Interviewer: The target is a WYL domain-containing protein from an unclassified Campylobacter, and the binder is a 72-residue minibinder.

Target: MCSAIKNHYILNFTYAEKPRTANPYAFIFRLGVWYVLCDEKGVLKTFTFEKISNLDVLEQTFSPENEKLAQIKENKNHWFSSAPVEAILRLSITATAYLNHKQFFIKQKITKKDEKFAYLSVTAAFEDEILNFAKLYLPYVKIIEPANLQSKFEKILQDYLEKSANATNTDGKIS

Starting design: QSEYEITAKLFKLMQKFMGYMDAREYSNMSPEAREIMEKIQEVGEKFVEFEPEELEEFIKLLEEFLKLLEEQ

This is the structural model for those sequences.
């Protein structure tokens, strides 16, 4: 779900180490993460609010475009990215019940299904959305494409296990 | 307060709020602060568009949250 921003003041901020000037349209809260939906140079983009720094709200205003307002109202997920992530996820067949009419991604569709697995084609705004989905539904989700994203997911799990093992390894004595 | 001042306040409050969303900060919060934080998140999950009254309520929740943390 998202929340429209009705006061139309321009923002300056730093994001991904680059200065940005953008017109905010809405806040989005999803899966524990806050985003701001902005128009930057004519393109609607979703920015992770936590990754914004040096935020300055200018006294200059913008006139919201009716076409963009309509796009936001039609797209209930409000996931806009100039570089969306395409992925294929393999779900165990029992995990397909967790989808239960929910749309987790900009686009999602079961493209292939057998007795053991369903294959979900998704378009996400950010890699973290896919990673967070896979973490939420452990161990039922594998990232088939892109392979580097599955590697990132496995690294997260390996780091967790190493931290757990290190805590246990100090517990010849309780810490 | 002017419309600009309210908007600038909203974004400033959101930045401060996000600074407290670290798991370590959550564990250190009083039960009262946790309840308000959970209300802030619930509001964000439920609204498609803020009406003026809902935006004002959201700002008040952010202010109450931050005030409680400053008093800790």
């Amino acid at each position: 779900m998202c929340s429209a921003i009705k006061n139309h003041y321009i923002l300056n901020f730093t994001y991904a180490e680059k200065p940005r000037t953008a017109n905010p349209y809405a806040f989005i809260f999803r899966l524990g993460v806050w985003y701001v939906l902005c128009d930057e140079k004519g393109v609607l983009k979703t920015f992770t609010f936590e990754k914004i720094s040096n935020l300055d709200v200018l006294e200059q205003t913008f006139s919201p475009e009716n076409e963009k307002l309509a796009q936001i109202k039609e797209n209930k997920n409000h996931w806009f990215s100039s570089a969306p992530v395409e992925a294929i996820l393999r779900l165990s067949i029992t995990a397909t019940a967790y989808l239960n009419h929910k749309q987790f991604f900009i686009k999602q569709k079961i493209t292939k299904k057998d007795e053991k697995f369903a294959y979900l084609s998704v378009t996400a705004a950010f890699e973290d959305e896919i990673l967070n989905f896979a973490k939420l539904y452990l161990p039922y989700v594998k990232i088939i494409e892109p392979a580097n994203l599955q590697s990132k997911f496995e690294k997260i799990l390996q780091d967790y296990l190493e931290k757990s093992a290190n805590a246990t390894n100090t517990d010849g004595k309780i810490s | 307060q002017s419309e600009y001042e309210i908007t600038a306040k909203l974004f400033k409050l959101m930045q401060k709020f996000m600074g407290y969303m670290d798991a370590r900060e959550y564990s250190n919060m009083s039960p009262e602060a946790r309840e308000i934080m959970e209300k802030i998140q619930e509001v964000g999950e439920k609204f498609v568009e803020f009406e003026p009254e809902e935006l004002e309520e959201f700002i008040k929740l952010l202010e109450e949250f931050l005030k409680l943390l400053e008093e800790q």

How does it sit?

Designer: Its first helix lies across a largely hydrophobic surface, running from the target's Tyr9 and Val57 to its Phe27, Trp34 and Phe49. The second helix touches the target's Phe29, and the third its Trp34. These structures, and every change in binding we discuss, are computed and have not been confirmed by measurement.

Interviewer: The binder's Phe11 rests against the target's Leu11, Pro24, Phe27, Phe49, Leu55 and Val57. True or false: Phe11Met changes binding very little.

Designer: False; predicted binding deteriorates sharply, and no reliable pose emerges. Methionine is hydrophobic, but probably cannot fill this pocket as a broad, rigid ring does.

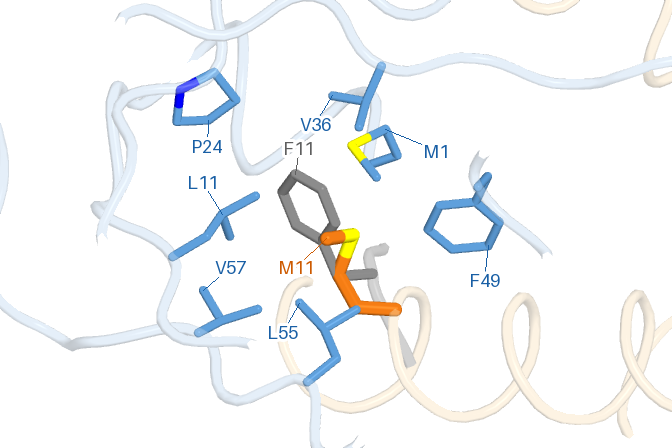
Phe11Met near the target's Leu11, Pro24, Phe49 and Val57, with the old side chain gray, the new one orange and target residues blue. Only one of the repeated predictions is pictured each time, with dashes for its possible hydrogen bonds; the discussion ignores those that don't recur across predictions.

Interviewer: The binder's Thr7 touches the target's Tyr9, and its Met14 meets the target's Phe27, Trp34 and Phe49. Is Thr7Asn/Met14Thr stronger or weaker than the running best, still the starting design?

Designer: Much weaker in the prediction, with no dependable placement. Threonine may be too short and polar for that aromatic cluster, but the two mutations cannot be judged separately.

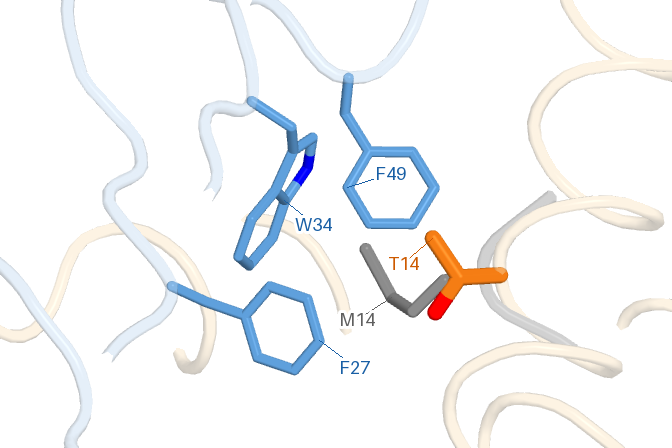
Met14Thr laid onto the earlier pose, with the target's Phe27, Trp34 and Phe49.

Interviewer: The binder's Leu10 leans on the target's Phe27. Is Leu10Thr better, worse or the same?

Designer: Predicted to be worse, and its pose is uncertain. Threonine likely covers less of the ring, and it favors helices less than leucine does.

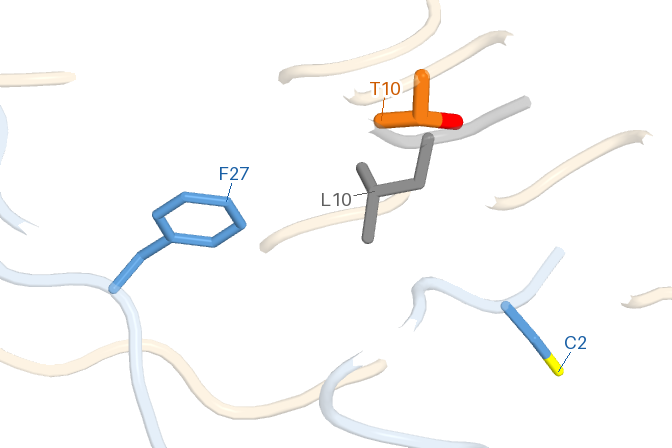
Leu10Thr with the target's Cys2 and Phe27.

Interviewer: The binder's Glu3 touches the target's Asn7, and its Phe11 occupies the pocket. Predict the consequence of Glu3Asp/Phe11Met.

Designer: Probably weaker engagement, again without a trustworthy pose. Phe11Met was damaging alone, so it is the likely cause, and shortening the acidic side chain does not make up for it.

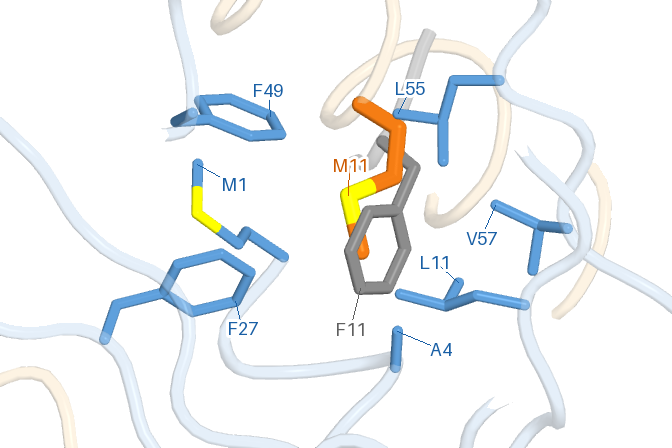
Phe11Met with the target's Leu11, Phe27, Phe49 and Val57.

Interviewer: The binder's Met18 contacts the target's Trp34. True or false: Met18Ile changes binding very little.

Designer: False; predicted binding improves, and this becomes the running best. Isoleucine keeps that contact and adds the target's Phe49 and Glu50. Its compact, branched shape seems to fit this edge of the patch more snugly.

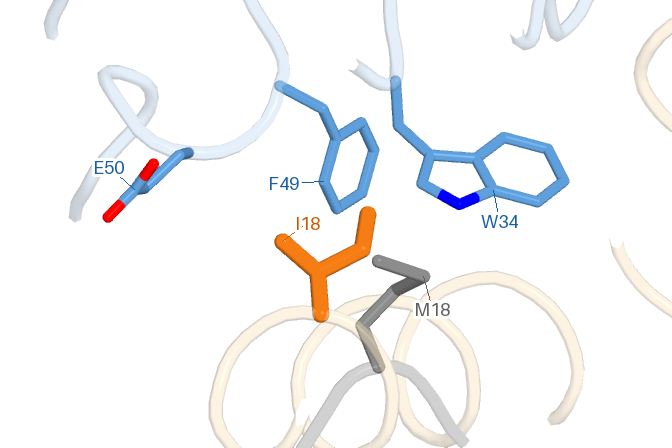
Met18Ile with the target's Trp34, Phe49 and Glu50.

Interviewer: With Ile18 in place, the binder's Phe11 sits in the same pocket. Does Phe11Met now give a stronger or weaker binder?

Designer: A far weaker one is predicted, with no convincing pose. Extra packing further along the helix apparently cannot replace the ring.

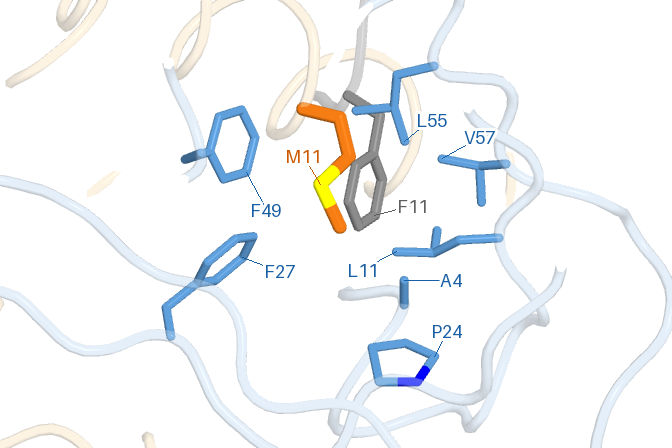
Phe11Met with the target's Leu11, Pro24, Phe27 and Phe49.

Interviewer: On the second helix, the binder's Gly44 makes a backbone hydrogen bond with the target's Phe29. Is Gly44Ala better, worse or the same?

Designer: About the same by prediction, so glycine stays. Alanine bonds to the backbone of the target's Phe27 instead, and touches that residue and Trp34. A methyl group seems to fit without adding much.

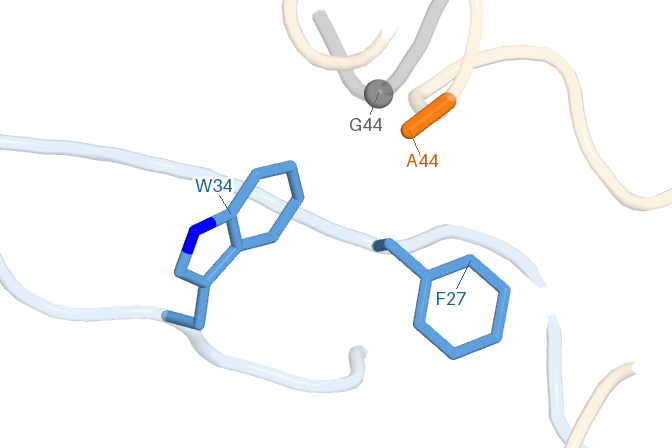
Gly44Ala with the target's Phe27 and Trp34, the old binder laid onto the new pose.

Interviewer: The binder's Glu3 now touches the target's Tyr9, while its Lys46 only grazes the target's Phe27. Predict the consequence of Glu3Lys/Lys46Glu.

Designer: Probably little change in engagement, and neither mutation is kept. The pose shifts: Lys3 meets the target's Asn7 and Tyr9, Glu46 has no lasting contact, and the binder's Glu45 gains the target's Phe29. Neither charge looks essential, though opposing effects could cancel.

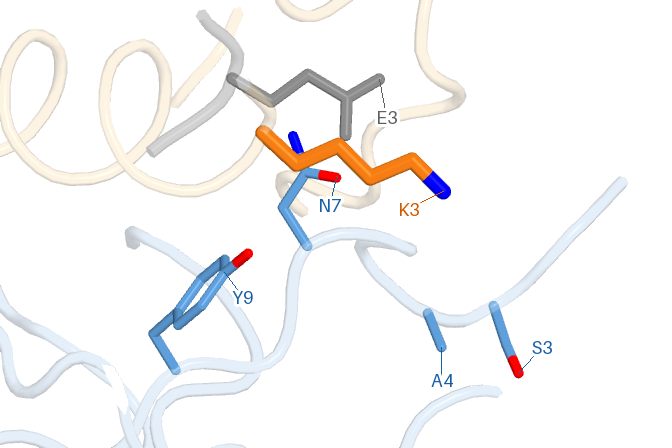
Glu3Lys with the target's Ser3, Ala4, Asn7 and Tyr9.

Interviewer: The binder's Met14 lies among the target's Phe27, Trp34 and Phe49. True or false: Met14Phe changes binding very little.

Designer: False; modelled binding deteriorates. Phenylalanine touches the same residues, so the contacts alone don't explain it. A long, flexible side chain may settle between those rings more comfortably.

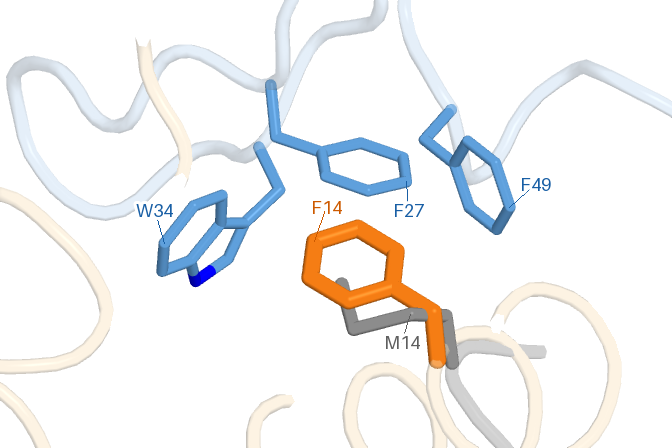
Met14Phe with the target's Phe27, Trp34 and Phe49.

Interviewer: The binder's Glu3 rests on the target's Tyr9, and its Leu55 has no persistent target contact. Is Glu3Gly/Leu55Lys stronger or weaker than the running best?

Designer: Stronger in the prediction, and both mutations carry forward. Gly3 forms a backbone hydrogen bond with the target's Ala4, and Lys55 bonds to the backbone of its Asn7. The binder's Val48 and Phe50 gain backbone bonds to the target's Phe27 and His8, respectively, though its Ile18 loses the target's Glu50. Added hydrogen bonding may explain the gain, but neither mutation can take the credit alone.

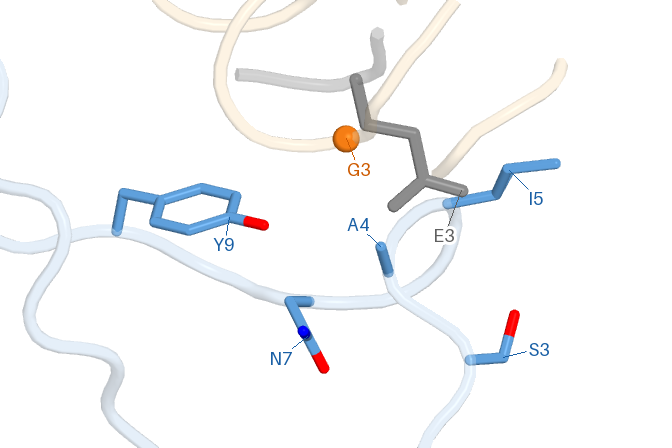
Glu3Gly with the target's Ala4, Ile5, Asn7 and Tyr9.

Interviewer: The binder's Val48 both touches the target's Phe27 and bonds to its backbone. Is Val48Ala better, worse or the same?

Designer: Essentially the same predicted binding, so valine stays. The binder shifts, and alanine bonds to the backbone of the target's Tyr25, touching that residue and Pro64. Contacts are gained and lost elsewhere, perhaps evening out.

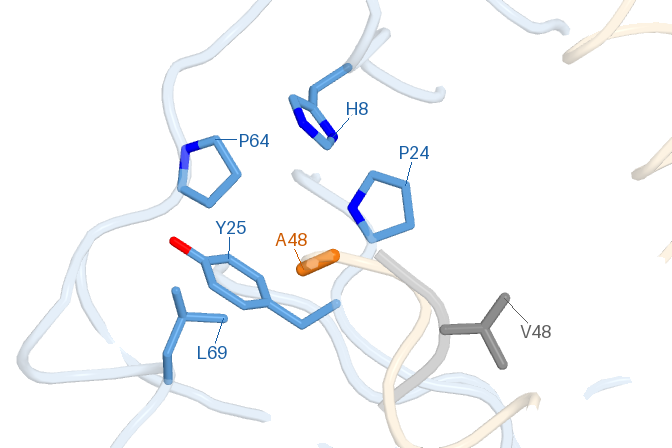
Val48Ala with the target's Pro24, Tyr25 and Pro64, the old binder laid onto the new pose.

Interviewer: The binder's Phe11 is still surrounded by the target's Leu11, Phe27, Phe49 and their neighbors. Predict the consequence of Phe11Asn.

Designer: Probably far weaker engagement, with no credible pose. A small polar amide would leave the pocket underfilled and be costly to bury.

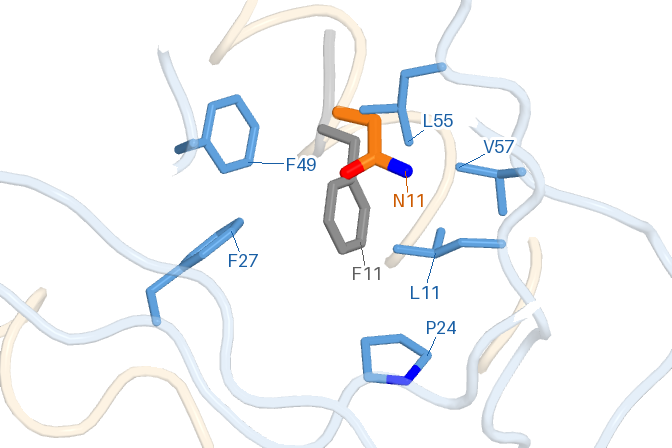
Phe11Asn laid onto the earlier pose, with the target's Leu11, Phe27, Phe49 and Val57.

Interviewer: Back to the binder's Val48, against the target's Phe27. True or false: Val48Tyr changes binding very little.

Designer: False; predicted binding falls steeply. Tyrosine only brushes the target's Tyr25 and Ala26, and the backbone bond is gone. The binder's Phe47 loses the target's Ile28 and Lys76, and its Phe50 loses the bond to the target's His8. Since alanine is tolerated, bulk probably prevents a close approach here.

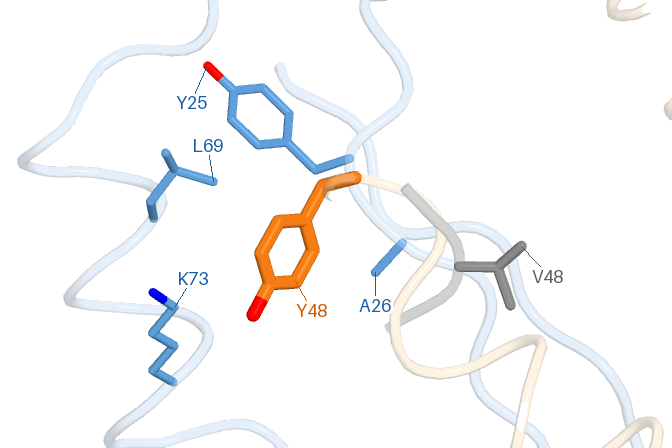
Val48Tyr with the target's Tyr25, Ala26 and Leu69, the old binder laid onto the new pose.

Interviewer: On the third helix, the binder's Pro52 contacts the target's Ile5 and Lys6. Does Pro52Leu give a stronger or weaker binder?

Designer: A stronger one is predicted, making it the running best. Leucine itself hardly reaches the target's Asn7, but the binder's Phe50 moves its backbone bond from the target's His8 to Asn7, and the binder's Lys55 adds another bond to that asparagine. Removing proline's constraint may let these neighbors settle better.

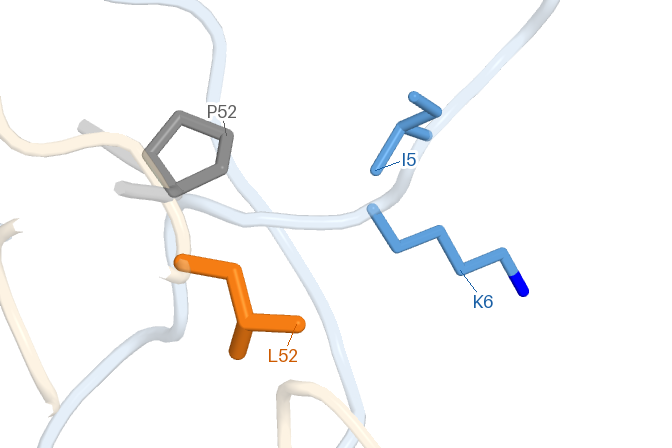
Pro52Leu with the target's Ile5 and Lys6.

Interviewer: The binder's Thr7 sits against the target's Tyr9. Is Thr7Phe better, worse or the same?

Designer: Far worse, by prediction. The ring reaches the target's His8, Tyr9, Pro24 and Val57, yet the binder's Phe50 and Lys55 lose their bonds to the target's Asn7. The extra bulk probably displaces that polar network.

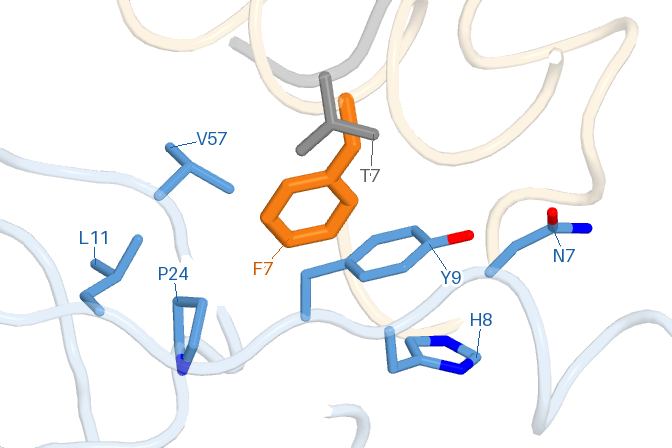
Thr7Phe with the target's Asn7, His8, Tyr9, Pro24 and Val57.

Interviewer: The binder's Glu45 only skims the target's Tyr25, Ala26 and Phe27. Predict the consequence of Glu45Ile.

Designer: Probably weaker engagement. Isoleucine gains a backbone bond with the target's Phe27, so the contacts don't account for the decline. A partly exposed position may simply suit glutamate better.

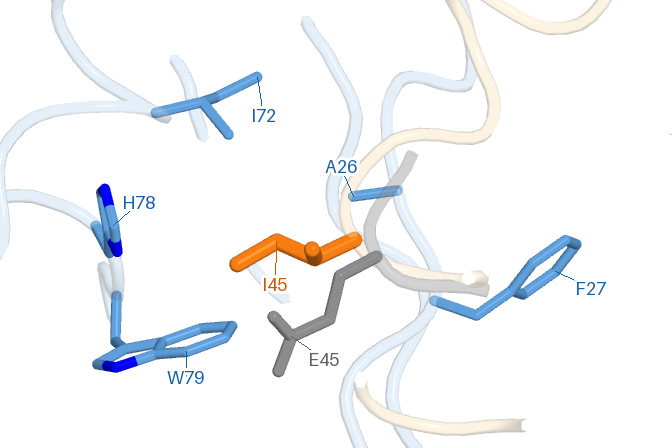
Glu45Ile with the target's Ala26, Phe27, Ile72 and Trp79.

Interviewer: The binder's Ala8 makes only glancing contact with the target's Val57. True or false: Ala8Lys changes binding very little.

Designer: False; computed binding deteriorates. Lysine does lie against that valine, but a long, charged side chain may be awkward beside the hydrophobic pocket.

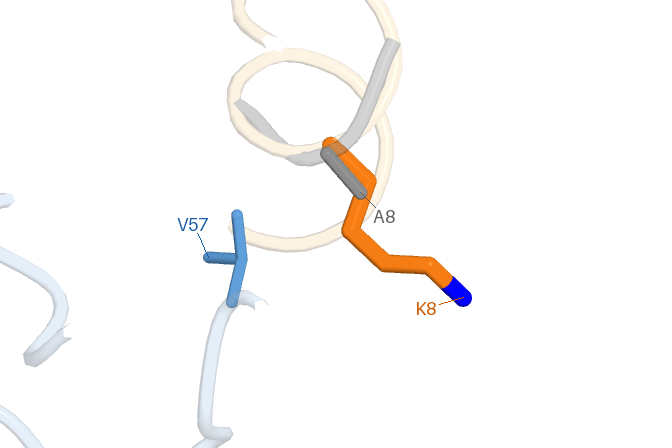
Ala8Lys with the target's Val57.

Interviewer: Which design comes out best overall?

Designer: The one carrying Glu3Gly/Met18Ile/Pro52Leu/Leu55Lys. It is predicted to bind far better than the start, with a confidently modelled interface.

Final design: QSGYEITAKLFKLMQKFIGYMDAREYSNMSPEAREIMEKIQEVGEKFVEFELEEKEEFIKLLEEFLKLLEEQ

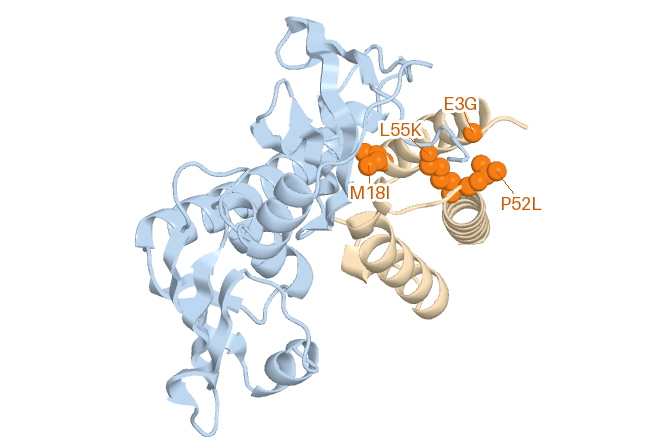
The final complex, with the target pale blue, the binder pale orange and side chains that differ from the start as orange spheres.

Interviewer: What does this target want from a binder?

Designer: The predictions favor a hydrophobic face on the first helix. The binder's Phe11 fills the main pocket, its Leu10 covers the target's Phe27, and its flexible Met14 and branched Ile18 meet the target's Trp34 and Phe49. The binder's Tyr4, never varied, packs and hydrogen-bonds around the target's Tyr9 and Val57.

Beside this face, they favor modest side chains at binder positions 44 and 48, which in the final model bond to the backbone of the target's Phe27 and Tyr25, though those partners vary between models. They also favor hydrogen bonds to the target's Asn7 from the binder's Lys55 and Phe50 backbone, with leucine rather than proline at 52.

They disfavor losing the ring at binder position 11, threonine at 10, aromatic bulk at 7, 14 or 48, lysine at 8 and isoleucine at 45. Touching more of the target is not enough, especially when it costs existing hydrogen bonds.